A tryptophan immediately ahead of a pair of closely spaced cysteines was the landmark of this site. It belonged to our target, a TlpA family protein disulfide reductase from Acidobacteriota.

Here is the target sequence: MKLLASALLASSLLLTACERNVKPGQIGGVAPDFTVTDSDHSAKLSNFRGKVVVLNFWASWCGPCVAEMPSLQALQEQMPNIQVLAVSTDGDGDAYKRFLDKHRILFLTVRDAQQKSNALYGSYRFPETYIIDRKGVIRRKMIGPQEWTNPEMIDYLSKL

And here is the 82-residue minibinder we began with: DEELIEFLKQVIDVLEEFPDDPSKIRDIIRNFKRYFKLHHPDIRSKKVLKALKRIIRLLDNGDYDEAVEEMRELIRRLEASQ

Modelled complex:
Amino acid sequence: MKLLASALLASSLLLTACERNVKPGQIGGVAPDFTVTDSDHSAKLSNFRGKVVVLNFWASWCGPCVAEMPSLQALQEQMPNIQVLAVSTDGDGDAYKRFLDKHRILFLTVRDAQQKSNALYGSYRFPETYIIDRKGVIRRKMIGPQEWTNPEMIDYLSKL
Amino acid sequence: DEELIEFLKQVIDVLEEFPDDPSKIRDIIRNFKRYFKLHHPDIRSKKVLKALKRIIRLLDNGDYDEAVEEMRELIRRLEASQ
Repeated sequence: MKLLASALLASSLLLTACERNVKPGQIGGVAPDFTVTDSDHSAKLSNFRGKVVVLNFWASWCGPCVAEMPSLQALQEQMPNIQVLAVSTDGDGDAYKRFLDKHRILFLTVRDAQQKSNALYGSYRFPETYIIDRKGVIRRKMIGPQEWTNPEMIDYLSKL
Repeated sequence: DEELIEFLKQVIDVLEEFPDDPSKIRDIIRNFKRYFKLHHPDIRSKKVLKALKRIIRLLDNGDYDEAVEEMRELIRRLEASQ
């Protein structure tokens, strides 16, 4: 009779060990929160709870980032109930603004001159994009440029 | 290794595309140093660590052509070990 109680306690302890092995910034984890502020915008990631967030890290020196911008802008236009949040690592604020004007960037982008937010995510090769669901959980990490208006991508984002 | 190779290629591309743009060069050098600071504890190869430290010294000295050559050599070694 006493041996059965001891076995049940041991089984319960083993079940708890595997639940939370997800590191911050990993798929299935809560997206690390941050605030970025530049002269034009201030954005806190956790303020977008209730929306699917497309968190995009980029820089004006990044040719592949520039290449995907038309489709990223079209995505935001086609899906106004999701939030594109682009975070630039450009150190020169005036050059950054001239770049946005030249390329007619209209989606929400905020310059993080201190590069704290991409460092928090370990993102130094651009573009890198995190798909964050309405509860703030990372569902996908995309490395490199994407065709954001691909029907499979639109369908995926609509179902989060 | 694949992530490091792609990162080094991106640094090379910026240095070669924007040789006369001081703000972009400063940005990519800062990005390199922060990448190194983040990943340094996880790099087990002493040869790779030495190469990365040499590249940083070349970048700090403004020796960009030599830094690019060291980055290309490091990429070749990493690709050969795959």

All structures and binding outcomes here were computed predictions, not measurements.

At the outset, the binder's V14, F18, K24 and I28 gathered around that tryptophan, the target's W61. Binder Q10 touched it too, while hydrogen bonding to the backbone of target F126. A second group of binder residues, F7, N31, R34, Y35 and L38, lay against the target's Y124.

## Design 1: N31S and R34H

Relative to the starting design, N31S with R34H greatly weakened the predicted association. In the binder's second helix, N31 and R34 had both rested on target Y124 and had hydrogen bonded to the backbones of Y124 and Q114, respectively. Serine and histidine engaged only target Q115, probably poor compensation for those anchors. Neither was kept.

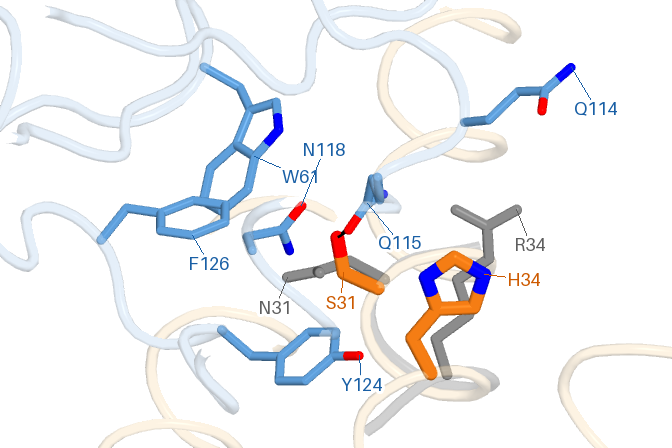
N31S and R34H, with old side chains gray and new ones orange, among target W61, Q114, Q115, Y124 and F126 in blue. In every panel, a dashed line is a polar contact in that particular model; the description keeps to bonds found in a majority of the models.

## Design 2: N31H and Y35F

When N31H and Y35F were introduced, the computed verdict for binding was a large improvement. Histidine preserved the hydrogen bond to target Y124's backbone, and its ring touched three target aromatics: W61, Y124 and F126. F35 stayed on Y124, and binder E6 gained a salt bridge to target R125. The fuller aromatic packing plausibly helped, although neither substitution was tested alone. This became the working design.

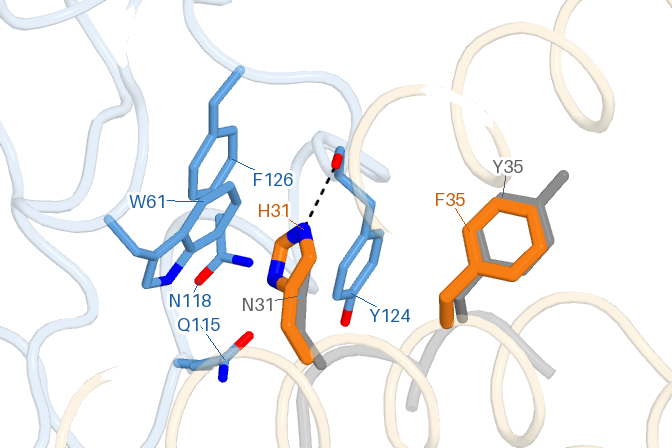
N31H and Y35F beside target W61, Y124 and F126.

## Design 3: F7Q and F35L

Under F7Q and F35L, the predicted affinity moved downward. Both binder phenylalanines had leaned on target Y124. Leucine still did, but glutamine, in the first helix, only grazed Y124 and R125, and binder Q10 lost its hydrogen bond to target F126. Removing two rings may have left the tyrosine less well enclosed. The pair was dropped.

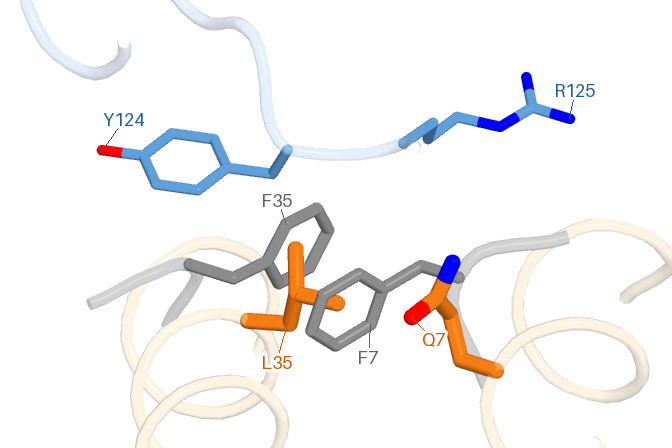
F7Q and F35L near target Y124 and R125.

## Design 4: F7Y and I28Y

Modelled binding with F7Y and I28Y worsened sharply. Binder F7 had contacted target Y124, and I28, in the second helix, target W61. The new design could not be placed reliably on the target, so crowding by the larger side chains was only a guess. The working design stood.

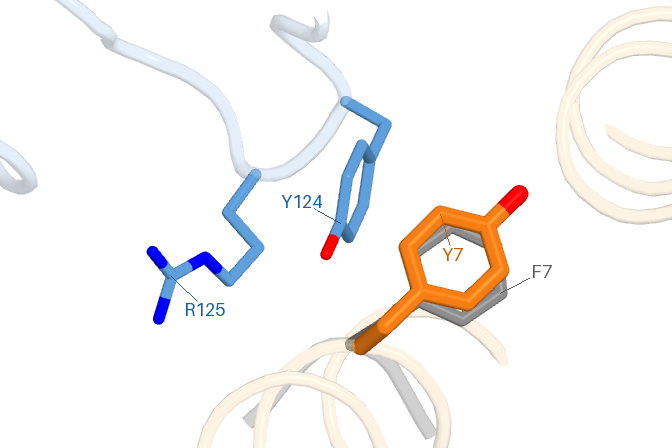
F7Y with target Y124 and R125.

## Design 5: L38A

The predicted effect of L38A on binding was favorable. This second-helix leucine had touched target G122 and Y124, whereas alanine touched only Y124. Meanwhile, binder E6 settled against target R125, and binder R30 and R34 gained contacts with target Q115. Trimming the side chain perhaps let the helices seat more comfortably. L38A was carried forward.

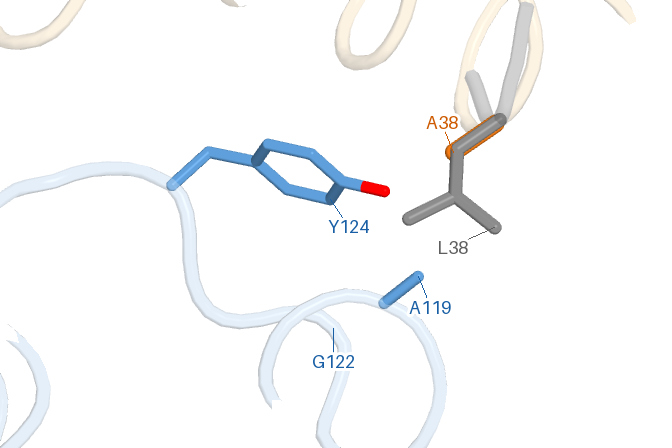
L38A beside target A119, G122 and Y124.

## Design 6: V14L

Relative to the working design, V14L greatly weakened the modelled association. Leucine in the first helix still met target W61, as valine had, but the binder's Q10 and F18 both lost contact with that ring. The longer side chain apparently displaced its neighbours from the tryptophan, and valine stayed.

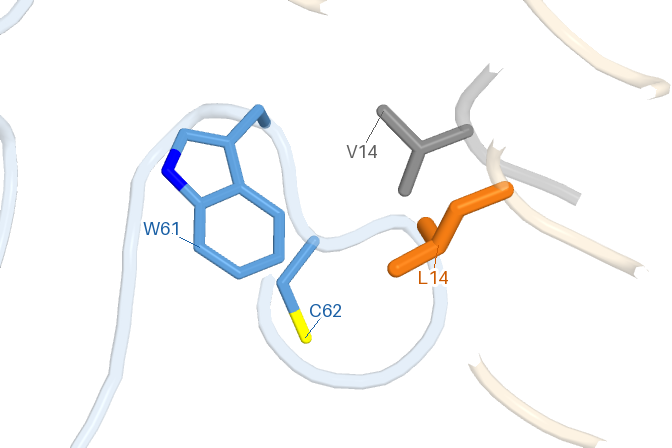
V14L next to target W61 and C62.

## Design 7: R30K and H31Q

With R30K and H31Q introduced, the prediction was impaired binding. Lysine exchanged arginine's hydrogen bond to the target backbone at T89 for one at A113. Glutamine kept the bond to Y124's backbone and the contact with F126, but lacked histidine's packing against W61 and Y124. New hydrogen bonds to target Q115 seemingly could not replace a ring among aromatics. Both substitutions were set aside.

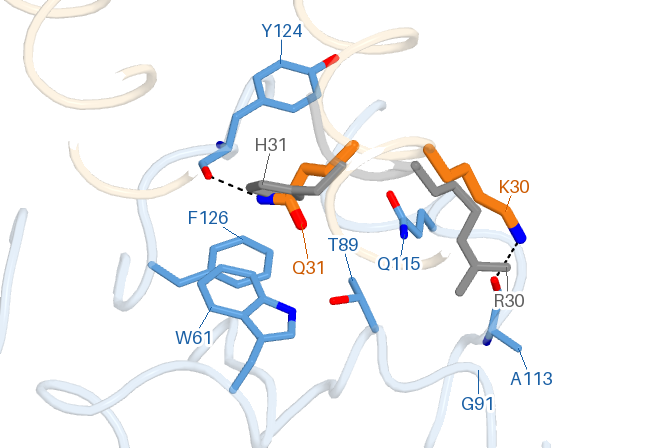
R30K and H31Q among target W61, T89, A113, Q115, Y124 and F126.

## Design 8: F18L and I28M

Under F18L and I28M, the expected affinity fell. Both original residues had flanked target W61. Methionine continued to do so, but leucine, in a binder loop, made no lasting contact with the target. Losing that aromatic partner may have outweighed new contacts with target S60 and D90. The pair was not retained.

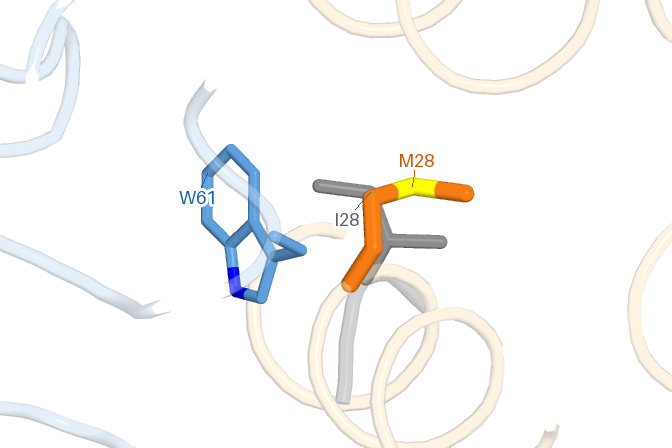
I28M against target W61.

## Design 9: V14A and R30D

Predicted binding with V14A and R30D improved. Alanine still reached target W61, and binder K24 gained contact with target S60. Aspartate hydrogen bonded to target Q115 in place of arginine's bond to T89, while binder R34 lost its bond to target Q114. Either extra room by the tryptophan or the new polar pairing could have been responsible. Both substitutions entered the working design.

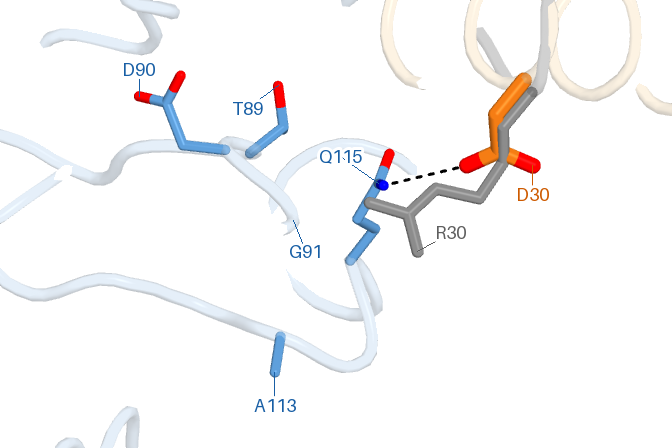
R30D near target T89, D90, G91, A113 and Q115.

## Design 10: F7W and R34F

The computed effect of F7W and R34F on binding was strongly unfavorable. Tryptophan added target R125 to the existing Y124 contact, and phenylalanine added target Y124 to the Q115 contact, but binder D30 lost its hydrogen bond to Q115. The contacts did not fully explain so large a decline, though two bulky rings may have crowded Y124. Neither was kept.

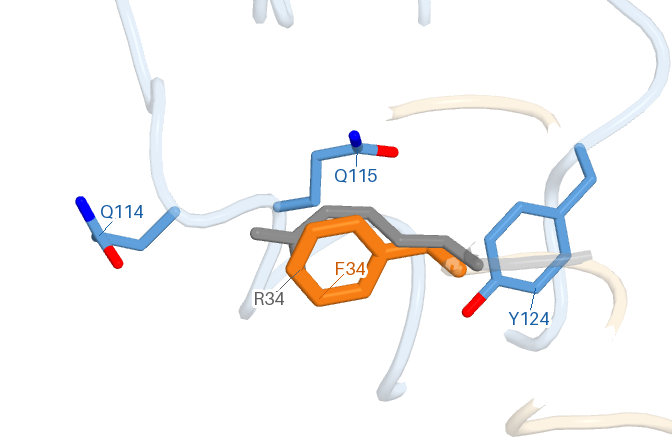
R34F with target Q114, Q115 and Y124.

## Design 11: A14L

Compared with the working design, A14L severely weakened the predicted association. Leucine touched target W61, as alanine had, but binder Q10 no longer lay against target W61 or F126. This echoed V14L and suggested that the space beside the tryptophan was too tight for leucine. Alanine remained.

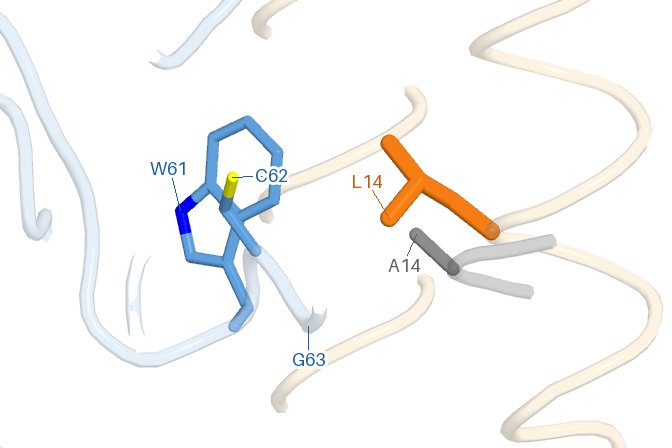
A14L beside target W61, C62 and G63.

## Design 12: D27V and F35M

When D27V and F35M were made, the modelled verdict was a large impairment of binding. Binder D27, in the second helix, had hydrogen bonded to the backbone of target G91. Valine's side chain could not, and it merely brushed W61. Methionine stayed on target Y124, though without a flat ring to offer. Either loss could have mattered, and both substitutions were discarded.

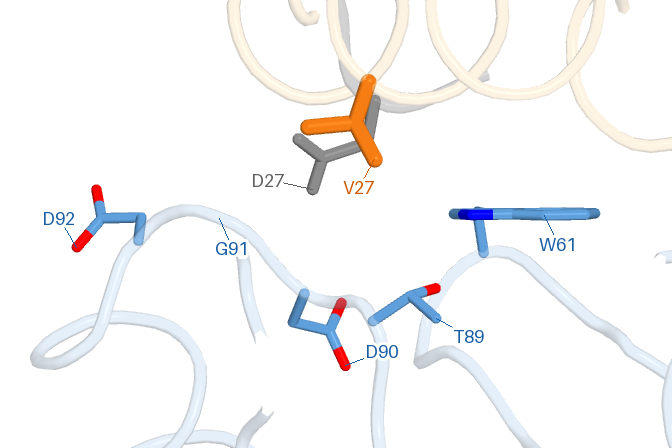
D27V near target W61, D90, G91 and D92.

## Design 13: K37R and A38F

Under K37R and A38F, the predicted affinity hardly moved. Neither residue at binder position 37 held a steady contact. Phenylalanine at 38 reached target G122 as well as Y124, while binder H39 came off Y124, possibly an even trade. Size alone therefore seemed not to govern position 38. The working design was unchanged.

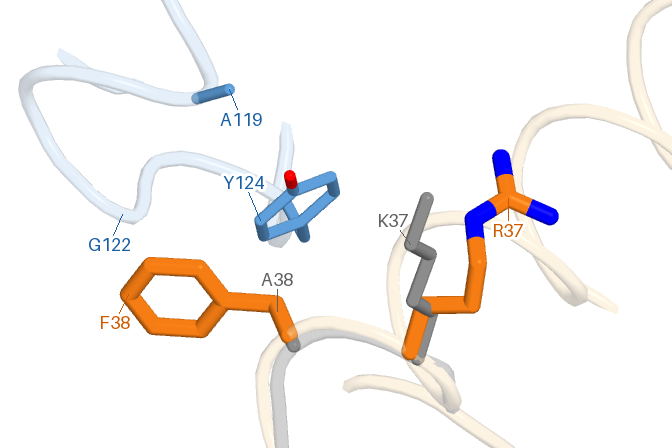
K37R and A38F with target A119, G122 and Y124.

## Design 14: E17D

Computed binding with E17D held about level. The first-helix glutamate had only skimmed target G63, and the shorter aspartate made no persistent contact. There was probably little to lose at this edge of the interface, and E17 stayed.

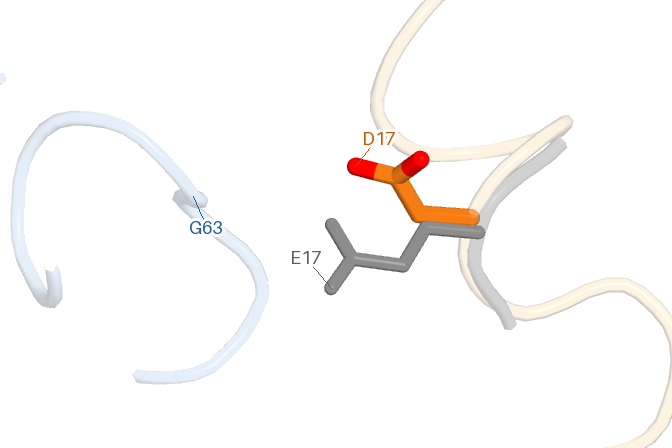
E17D near target G63.

## Design 15: F35I

For F35I, the predicted effect on binding was highly unfavorable. Isoleucine still touched target Y124, but binder A38 lost that contact and binder D30 lost its hydrogen bond to target Q115. This single substitution suggested that a flat ring suited the tyrosine far better than a branched aliphatic group. F35 was retained.

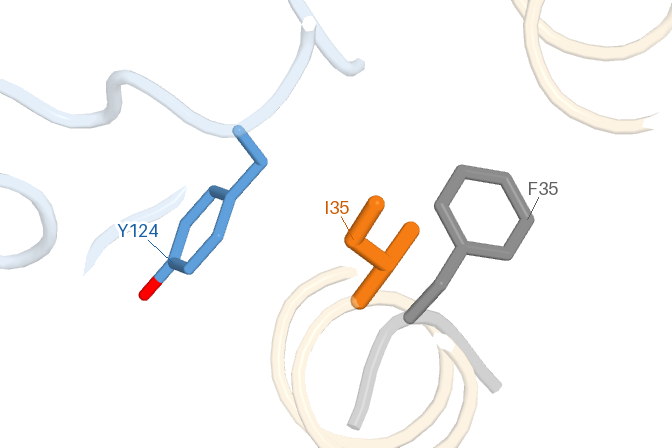
F35I against target Y124.

## Design 16: E6D and K24L

Relative to the working design, E6D with K24L left the modelled association essentially unaltered. Aspartate preserved the salt bridge to target R125, and leucine kept lysine's contact with target W61 while giving up S60. Each replacement seemed to supply the chemistry that mattered, a negative charge or a hydrocarbon surface. Neither was adopted.

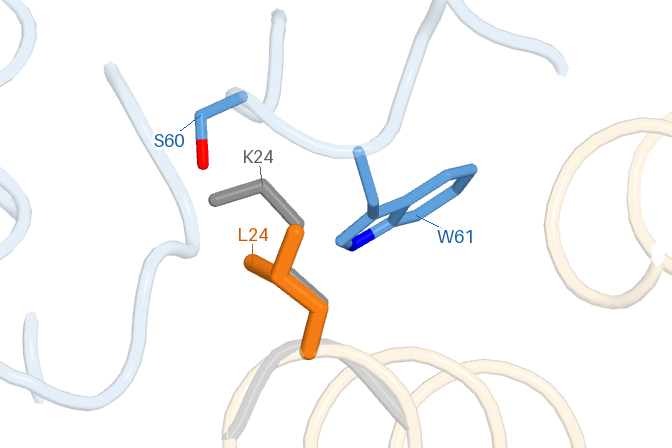
K24L beside target S60 and W61.

## Design 17: A14L and I28P

Once A14L and I28P were introduced, the prediction was much poorer binding. Both positions still contacted target W61, but the binder shifted, losing its E6 salt bridge to target R125 and its F7 contact with target Y124. Leucine had already fared badly at 14, and proline may also have distorted the second helix. The pair was dropped.

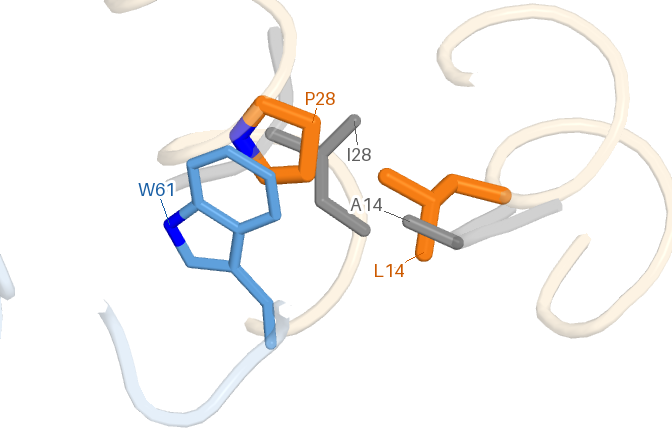
A14L and I28P around target W61.

## Design 18: D27R

Under D27R, the expected affinity dropped steeply. Binder D27 had sat near the like-charged target D90, so a positive charge might have looked attractive. Yet arginine formed no salt bridge, lying instead against target W61 and G91 without the hydrogen bond to G91's backbone. That bond was probably worth more than relief from repulsion, and D27 stayed.

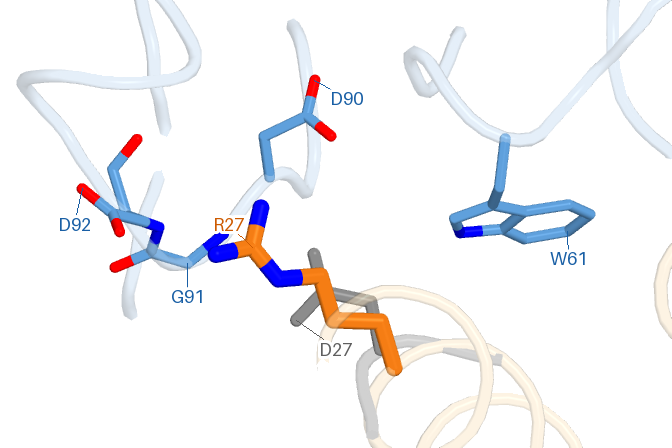
D27R among target W61, D90, G91 and D92.

## What this target wanted

The best overall was design 9, which carried V14A, R30D, N31H, Y35F and L38A and was predicted to bind far better than the starting design.

Here is its sequence: DEELIEFLKQVIDALEEFPDDPSKIRDIIDHFKRFFKAHHPDIRSKKVLKALKRIIRLLDNGDYDEAVEEMRELIRRLEASQ

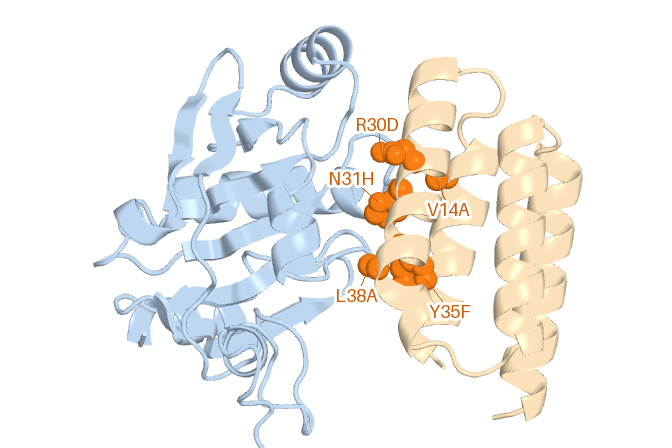
The final complex, with the target pale blue, the binder pale orange and side chains that differ from the start as orange spheres.

The predictions favored a binder fitted closely around the target's W61 and Y124, with histidine at binder position 31 spanning both and bonding to the target backbone. Around W61, they favored a small residue at 14, with F18 and I28 left in place. Around Y124, they favored phenylalanine at 35 and 7, although the evidence for 7, 18, 28 and 31 came only from paired substitutions.

The preferred polar contacts ran from binder Q10 and D27 to the backbones of target F126 and G91, from binder D30 to target Q115, and from an acidic residue at 6 to target R125. Alanine was preferred to leucine at 38, while 17, 24 and 37 appeared to tolerate the substitutions tried. The predictions argued against leucine at 14, aliphatic replacements at 35, extra ring bulk at 7 and 34 together, and giving up the aspartate at 27, even with a like charge nearby.